# Side-chain substitutions in a minibinder against an ArsR family transcriptional regulator

The site on this ArsR family transcriptional regulator posed a mixed chemical problem: a binder had to cover nonpolar side chains spread over several helices while accommodating the charged and polar groups among them. The starting design was a helical minibinder of 83 residues. All complexes described here were modeled and all binding outcomes predicted from them, with nothing measured.

Target sequence: MTTKARAKPSLPDEVFSKIAPVLRVLGHPDRLRIVDLLLREDVTVADVAERLDLAPNAVSQHLSGMAAHSIVRRHRDGRRVYYRVVHPVAKSLLQCMYRNAPRGRRR

Starting binder sequence: SRPQREFLRALDQFLRSLYRYARRRARRRDRGRLRDLRDAARDFLDAMEDFVNGRAPGDLGENLRDPQRLFDRWLRDFFRVVA

Predicted complex (target, then binder):
């Protein structure tokens, strides 16, 4: 696979058109926290609510809103229902979060 | 282009929304952290604007205007306030 992106102009307009809606939907801090957890574990709504100290109803509403924009998808494993992050832009955003080192200060 | 401008607008709104959230949750002890967060968001937005407009980020491996590094800094500063 050959890449030439380092010396080229910015990404195609189509990519930016796909990114902007995701940023608008994820511009809620609780949604970011939910997506971060979903990327690490397969968890239920109850698990998310407990871990993040959020009302289960609020978690359900956030998940429904993100599902409506194809950021997450509901899955069923037997009787258990959980959500997974499916949007490539959302995954990439949160993967940058995983690279975050616990650095105190620079200056 | 129009999609690039809409992306930068969405990014600006995203960063502002999360800053307002952080400011609302901040304690008196967090004033310096809030200033750092605002500066990090501004630096990240500026770097993304340059990137979108085709300006080179620099030739050094760890250049100071690398959008990925500035995003990581913003993220750390955000969670230092709200965590």
């Amino acid at each position: 696979m050959t890449t030439k992106a380092r010396a080229k102009p910015s990404l195609p307009d189509e990519v930016f058109s796909k990114i902007a809606p995701v940023l608008r939907v994820l511009g809620h801090p609780d949604r970011l926290r939910i997506v971060d957890l979903l990327l690490r574990e397969d968890v239920t709504v109850a698990d998310v609510a407990e871990r993040l100290d959020l009302a289960p109803n609020a978690v359900s509403q956030h998940l429904s809103g993100m599902a409506a924009h194809s950021i997450v998808r509901r899955h069923r494993d037997g009787r258990r229902v959980y959500y997974r992050v499916v949007h490539p832009v959302a995954k990439s955003l949160l993967q940058c979060m995983y690279r975050n080192a616990p650095r105190g200060r620079r200056r | 282009s129009r999609p690039q401008r809409e992306f930068l607008r969405a990014l600006d709104q995203f960063l502002r929304s999360l800053y307002r959230y952080a400011r609302r949750r901040a304690r008196r002890r967090d004033r310096g952290r809030l200033r750092d967060l605002r500066d990090a968001a501004r630096d990240f937005l500026d770097a993304m604007e340059d990137f979108v407009n085709g300006r080179a980020p620099g030739d050094l491996g760890e250049n100071l205007r690398d959008p990925q590094r500035l995003f990581d800094r913003w993220l750390r500063d955000f969670f230092r306030v709200v965590a």

In the starting model, binder helix 1 supplied most of the interface. Its F7, A10, L11, F14 and L18 lay along a largely nonpolar strip of the target that included F16, I19, A20, L23, L26 and L32. Binder V52, in helix 2, also met target F16, while F71 and L75, in helix 3, together covered target L93, C96 and M97. A script chose the substitutions, and each trial was built on and compared with the running best.

## 1. Q4K and N53Y

Together, Q4K and N53Y were predicted to strengthen the interface. In binder helix 1, Q4 had hydrogen-bonded to target S10 and rested against target F16. Lysine kept the F16 contact and formed a salt bridge with target D13 instead. Position 53, in binder helix 2, had no stable target contact as either residue. The charge pair was the likelier source of the gain, although neither substitution was tested alone. Both were carried forward.

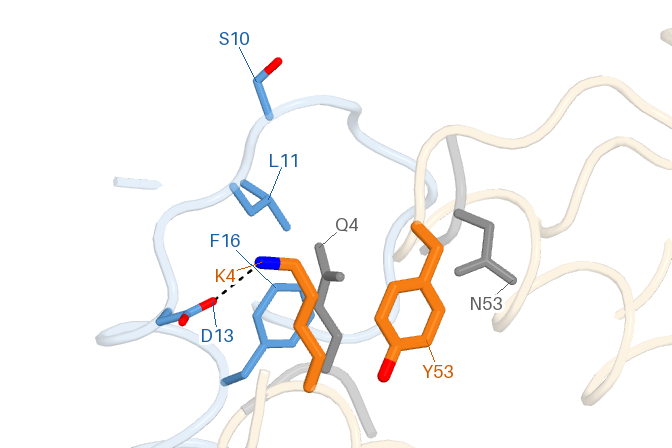
Q4K and N53Y with target S10, L11, D13 and F16, showing old side chains in gray, new ones in orange and target residues in blue. These views use one predicted model apiece and draw its polar contacts as dashes; the discussion ignores those that don't recur across predictions.

## 2. D66R

D66R greatly strengthened predicted binding and was kept. Neither aspartate nor arginine at this position in binder helix 3 held a lasting contact with the target. The pose shifted, however: binder E6 gained a salt bridge with target R24, binder L60 settled against target L11, and binder S17 lost its packing against target G27. The charge reversal may have acted indirectly, by a route the contacts did not reveal.

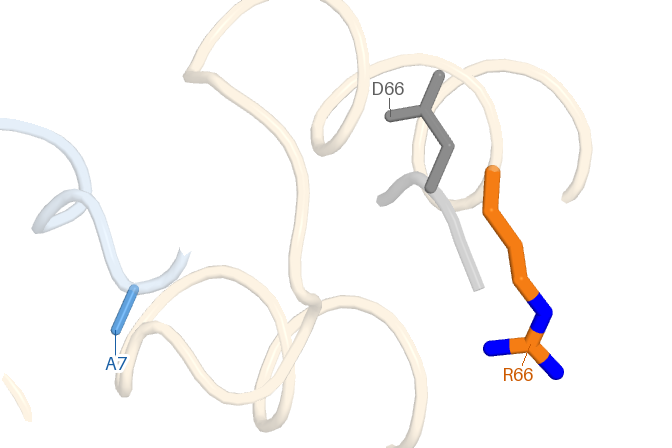
D66R with target A7.

## 3. D72E

With D72E, computed binding deteriorated sharply relative to the running best. D72, in binder helix 3, had grazed target N100, whereas the longer glutamate found no regular partner. Binder F71 gained contact with target L93, but the salt bridge from binder E6 to target R24 disappeared. That distant loss may have contributed, since the local change explained little. D72 was retained.

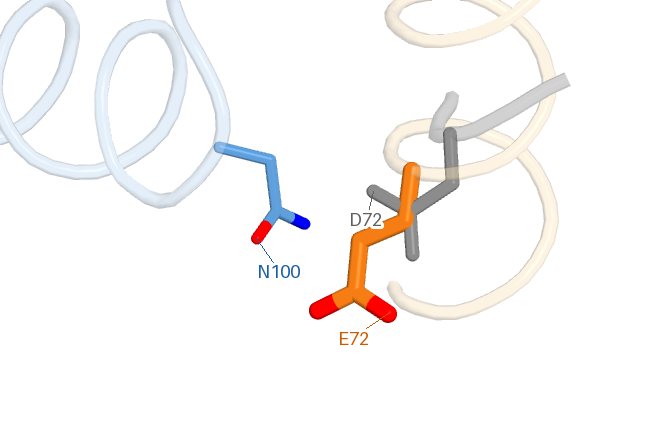
D72E with target N100.

## 4. F14H and V52Q

For the variant carrying F14H and V52Q, predicted affinity declined steeply, and the pair was discarded. Binder F14 had nestled among target L23, L26, G27 and L32. Binder V52 had lain against target F16 and made a backbone hydrogen bond to target S10. The variant could not be placed reliably on the target. Both substitutions brought polar groups to nonpolar contacts, a plausible cause, but their effects could not be separated.

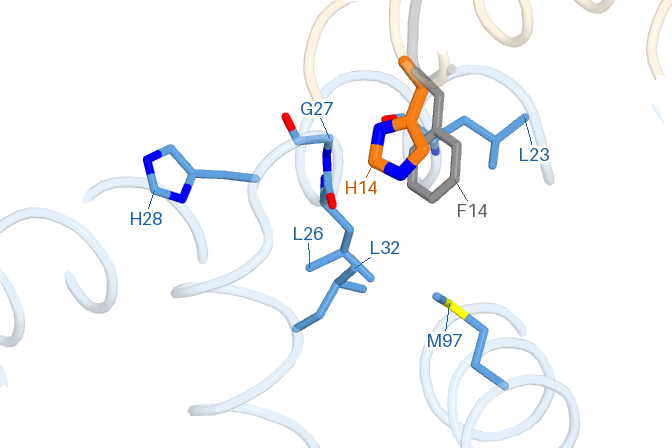
F14H, with the variant laid onto the earlier design's pose, beside target L23, L26, G27, H28, L32 and M97.

## 5. V52Y

In the model, the V52Y variant looked like a much worse binder than the running best. Valine in binder helix 2 had fitted against target F16 while its backbone bonded to target S10, but tyrosine left no dependable pose. A large ring with a polar tip was probably hard to accommodate at so close an approach. Valine stayed.

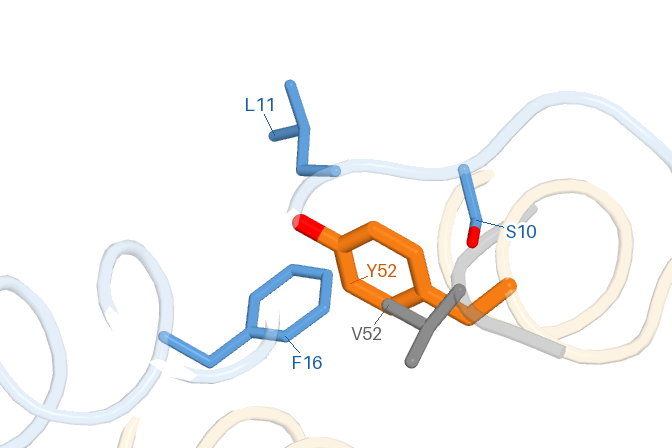
V52Y with target S10, L11 and F16.

## 6. L11E

L11E gave a binder expected to be far looser than the running best, and was rejected. Leucine and glutamate alike reached from binder helix 1 to target L23, but glutamate brought a charge to that nonpolar surface, presumably at a cost in lost hydration. Binder F14, L60 and F71 lost their packing with target L23, L11 and C96, respectively. New contacts from binder F71 to target L93, and from binder D72 to target C96 and M97, did not compensate.

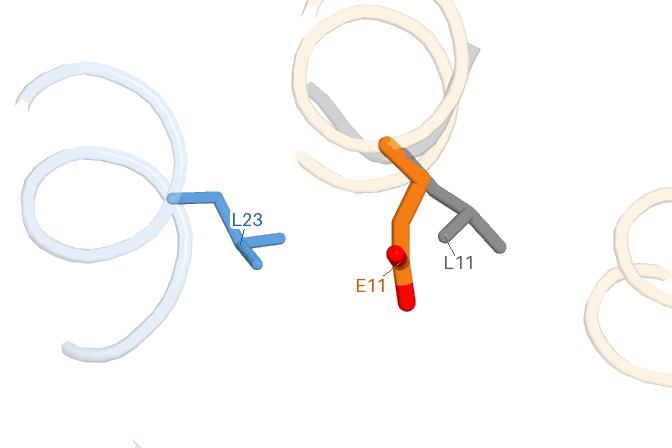
Binder L11E with target L23.

## 7. G58Q

Modeling indicated that G58Q weakened the interface severely, so glycine was kept. In a binder loop, G58 had skimmed target R6 and K8. Glutamine only brushed target P9, and nearby binder L60 lost its hold on target L11. Glycine permits backbone conformations that other residues disfavor, and the loop may have needed one to position L60.

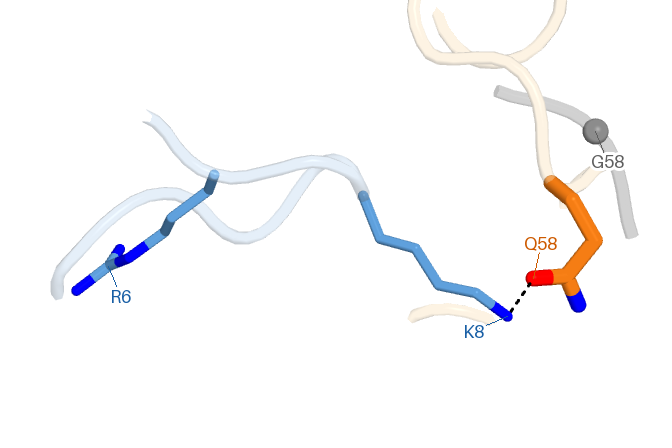
G58Q with target R6 and K8.

## 8. P3A and K4E

P3A and K4E, both in binder helix 1, greatly weakened predicted binding and were dropped. Alanine preserved the contact that proline had made with target D13. Glutamate still lay against target F16 and paired with target R6, but it replaced the salt bridge to D13 with a close approach of like charges. Binder D72 also gained packing and a hydrogen bond with target N100. Repulsion from D13 was a reasonable explanation, though a cost from P3A could not be excluded.

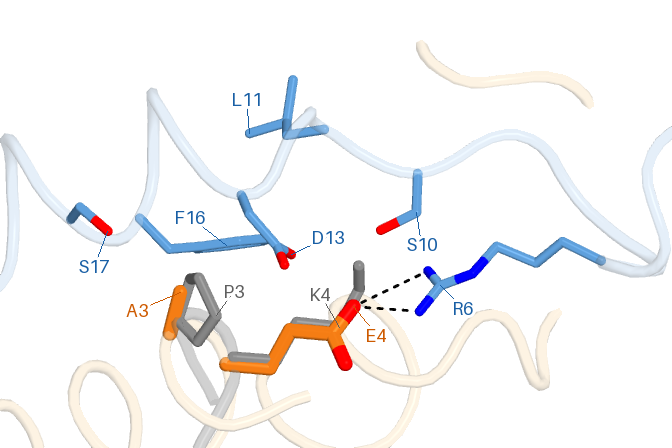
P3A and K4E with target R6, S10, L11, D13, F16 and S17.

## 9. F7V

Relative to the running best, F7V caused a large deterioration in computed binding. The ring of F7, in binder helix 1, had spanned target F16, I19 and L23. Valine touched target F16, I19 and A20 but no longer reached L23, suggesting that size mattered here as well as nonpolar character. A new hydrogen bond from binder D72 to target N100 did not make up the difference, and F7 remained.

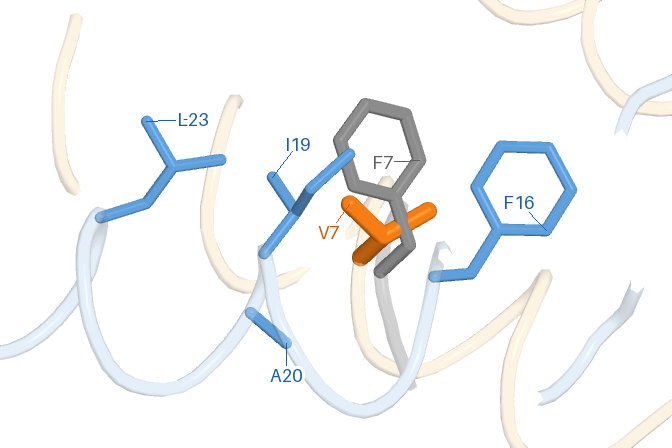
F7V with target F16, I19, A20 and L23.

## 10. A83V

The predicted affinity of the A83V variant fell markedly, and it was set aside. Alanine at the binder's C-terminus had made only glancing contact with target R106. Valine packed against target R105, and binder S17 regained its packing with target G27. These added contacts did not account for the decline.

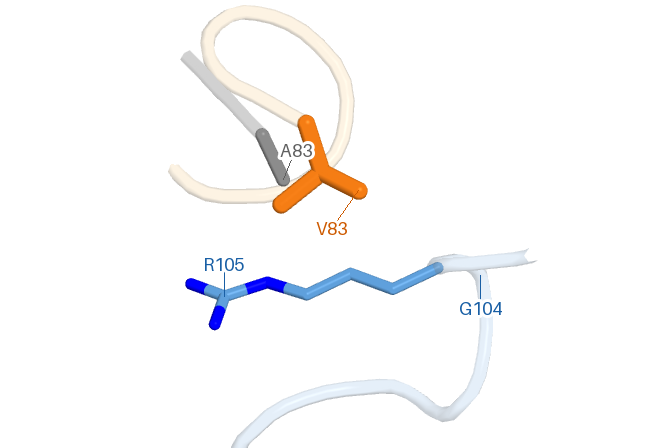
A83V, with the old binder laid onto the new pose, beside target G104 and R105.

## 11. F14T

F14T looked, by prediction, like a far poorer binder than the running best and was not adopted. Phenylalanine in binder helix 1 had covered target L23, L26, G27 and L32, whereas threonine yielded no trustworthy placement. A small, partly polar side chain probably could not fill that space. Changing position 14 alone was thus enough to disrupt the modeled complex.

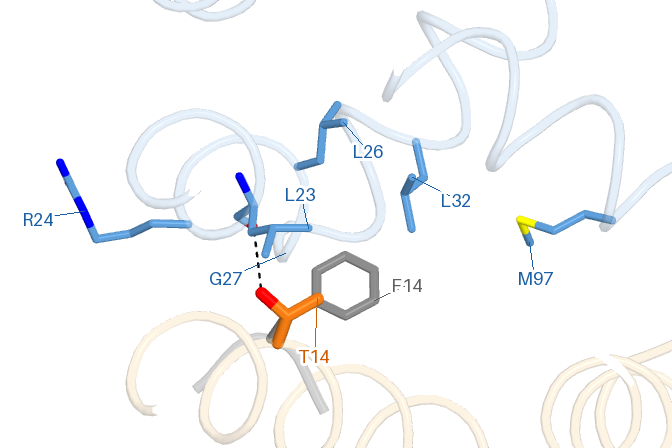
F14T with target L23, R24, L26, G27, L32 and M97.

## 12. E6V

The E6V variant was expected to bind much more loosely than the running best. E6, in binder helix 1, had formed a salt bridge with target R24, while valine made only marginal contact with target A20 and R24. In this design the charge pair seemed to provide support that a short nonpolar side chain could not replace. Glutamate was retained.

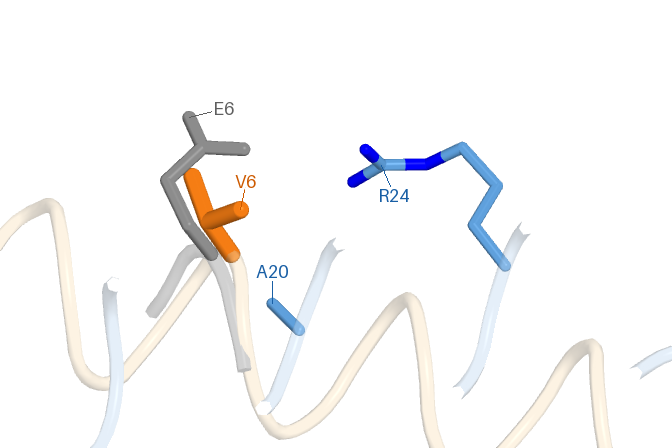
E6V with target A20 and R24.

## 13. F14K

According to the model, F14K weakened the interface drastically, and it was discarded. The aromatic packing of binder F14 against target L23, L26, G27 and L32 gave way to a complex with no well-defined arrangement. Lysine offered length, but its flexible chain and charged tip were probably poor substitutes for a flat ring among leucines.

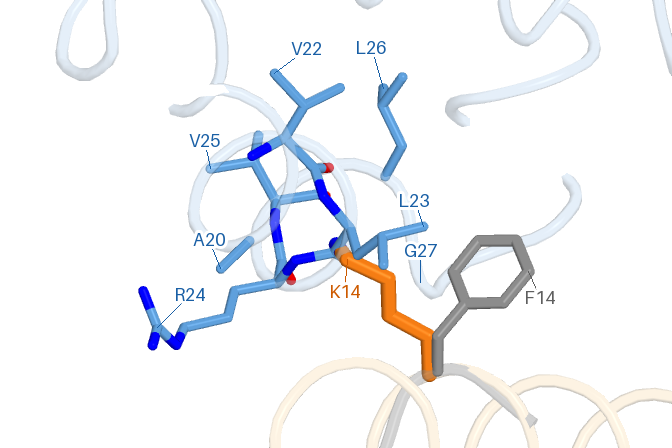
F14K, with the variant laid onto the earlier design's pose, beside target A20, V22, L23, R24, V25, L26 and G27.

## 14. P67L

P67L strengthened predicted binding and joined the running best. Neither residue at this position in binder helix 3 engaged the target consistently. Farther along the helix, however, F71 gained packing with target L93, and D72 both packed against and hydrogen-bonded to target N100. Proline lacks the backbone amide hydrogen used in helical bonding, so leucine may have let the helix seat more favorably. Similar contacts had appeared in rejected variants and were not sufficient by themselves.

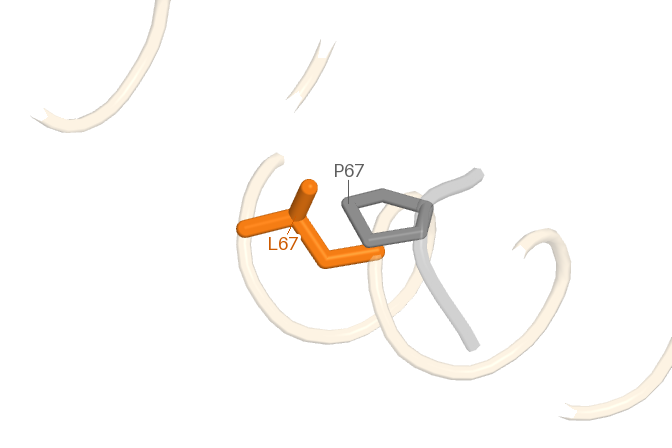
P67L, with no target residue close enough to be drawn.

## 15. L60W

With L60W, modeled binding deteriorated substantially from the running best. L60, in binder helix 3, had rested on target L11, and tryptophan spread across target K8, P9, S10 and L11. Although binder S17 gained packing with target G27, binder V52 lost its backbone hydrogen bond to target S10. Target N100 also lost its hydrogen bond with binder D72 and its packing with binder R76. The bulky ring apparently won local contact at the expense of the wider fit, and leucine was kept.

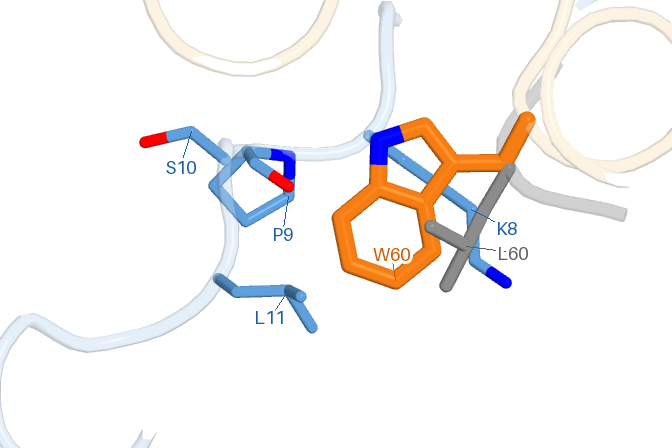
L60W with target K8, P9, S10 and L11.

## 16. F51V and V52E

For F51V combined with V52E, computed affinity dropped sharply, and neither was carried forward. In binder helix 2, F51 had covered target L11, while V52 had engaged target F16 and S10. No credible pose emerged for the variant. Shrinking one nonpolar side chain and charging its neighbor probably dismantled this patch, though the share of each was unresolved.

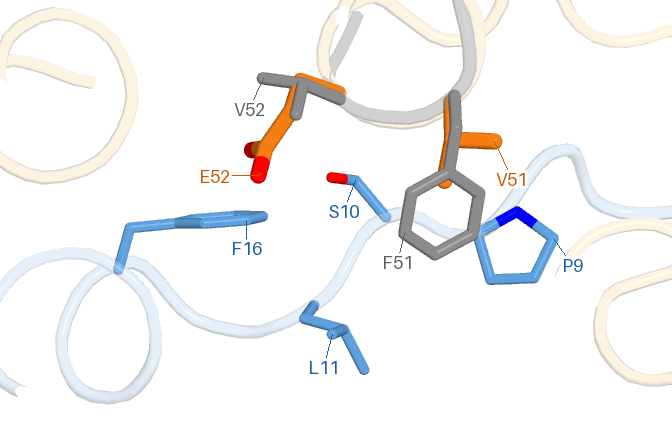
F51V and V52E, with the variant laid onto the earlier design's pose, beside target P9, S10, L11 and F16.

## 17. Y21L

The Y21L variant appeared in the prediction to be a much weaker binder than the running best. Y21, in binder helix 1, had lain against target P29, and leucine kept no persistent target contact. Binder R76 and F79 also lost their packing with target N100, while F79 gained target R105. Aromatic rings pack well against proline, and leucine likely lacked the necessary reach and flat face. Tyrosine stayed.

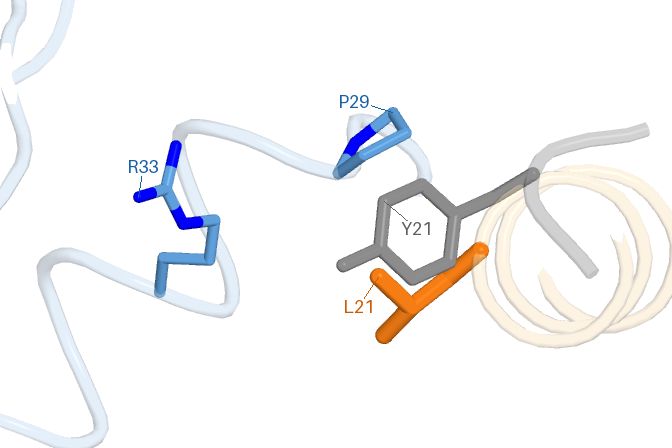
Y21L with target P29 and R33.

## 18. E6W

E6W was predicted to bind about on par with the running best, which was left unchanged. By this stage, E6 in binder helix 1 no longer formed its salt bridge and only skirted target A20 and R24. Tryptophan lightly touched A20 alone. Unlike E6V, this substitution had no charge pair to break, which might explain the difference, although both the side chain and the background differed between the trials.

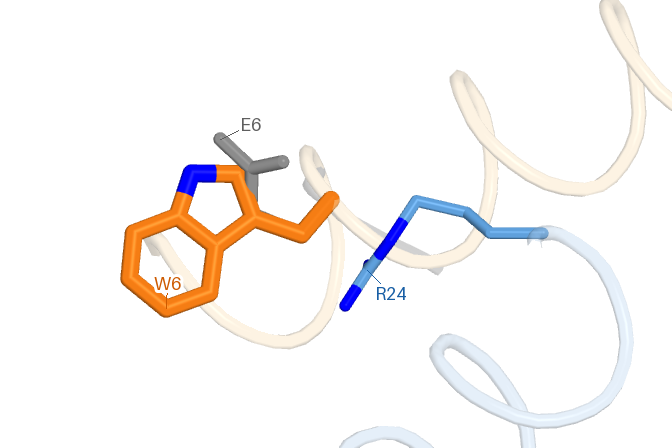
E6W with target R24.

## The resulting design

The best design overall came from trial 14 and carried Q4K, N53Y, D66R and P67L. It was predicted to bind far better than the starting design, and its interface was modeled with confidence.

Final binder sequence: SRPKREFLRALDQFLRSLYRYARRRARRRDRGRLRDLRDAARDFLDAMEDFVYGRAPGDLGENLRRLQRLFDRWLRDFFRVVA

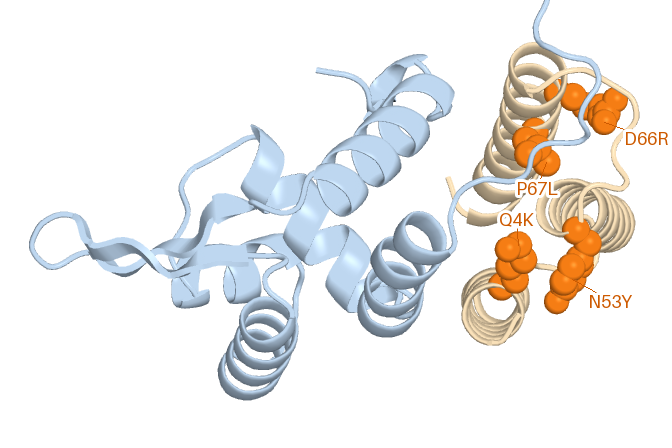
The whole final complex, with the target in pale blue, the binder in pale orange and side chains that differ from the start as orange spheres.

## What the target wanted from a binder

The predictions favored a nonpolar face on binder helix 1, with aromatic rings at position 7 for target F16, I19 and L23, at position 14 for the leucine-rich patch around target L26, and at position 21 for target P29. Leucine at binder position 11 suited target L23. Around target L11 and F16, the preferred binder arrangement was F51, a compact nonpolar V52 and a moderately sized L60, with glycine at loop position 58.

At the polar margins, the predictions favored lysine at binder position 4, opposite target D13, and aspartate over glutamate at position 72, beside target N100. The value of binder E6 appeared to depend on whether it paired with target R24. Binder F71, L75 and F79 supplied nonpolar cover for the target segment from L93 to P102, and arginine at binder position 66 and leucine at 67 were favored despite making no stable target contact.

The predictions argued against putting polar or charged groups on the nonpolar patches, shrinking the aromatic anchors, or adding bulk at binder positions 52, 58, 60 and 83. An acidic side chain next to target D13 was probably also best avoided.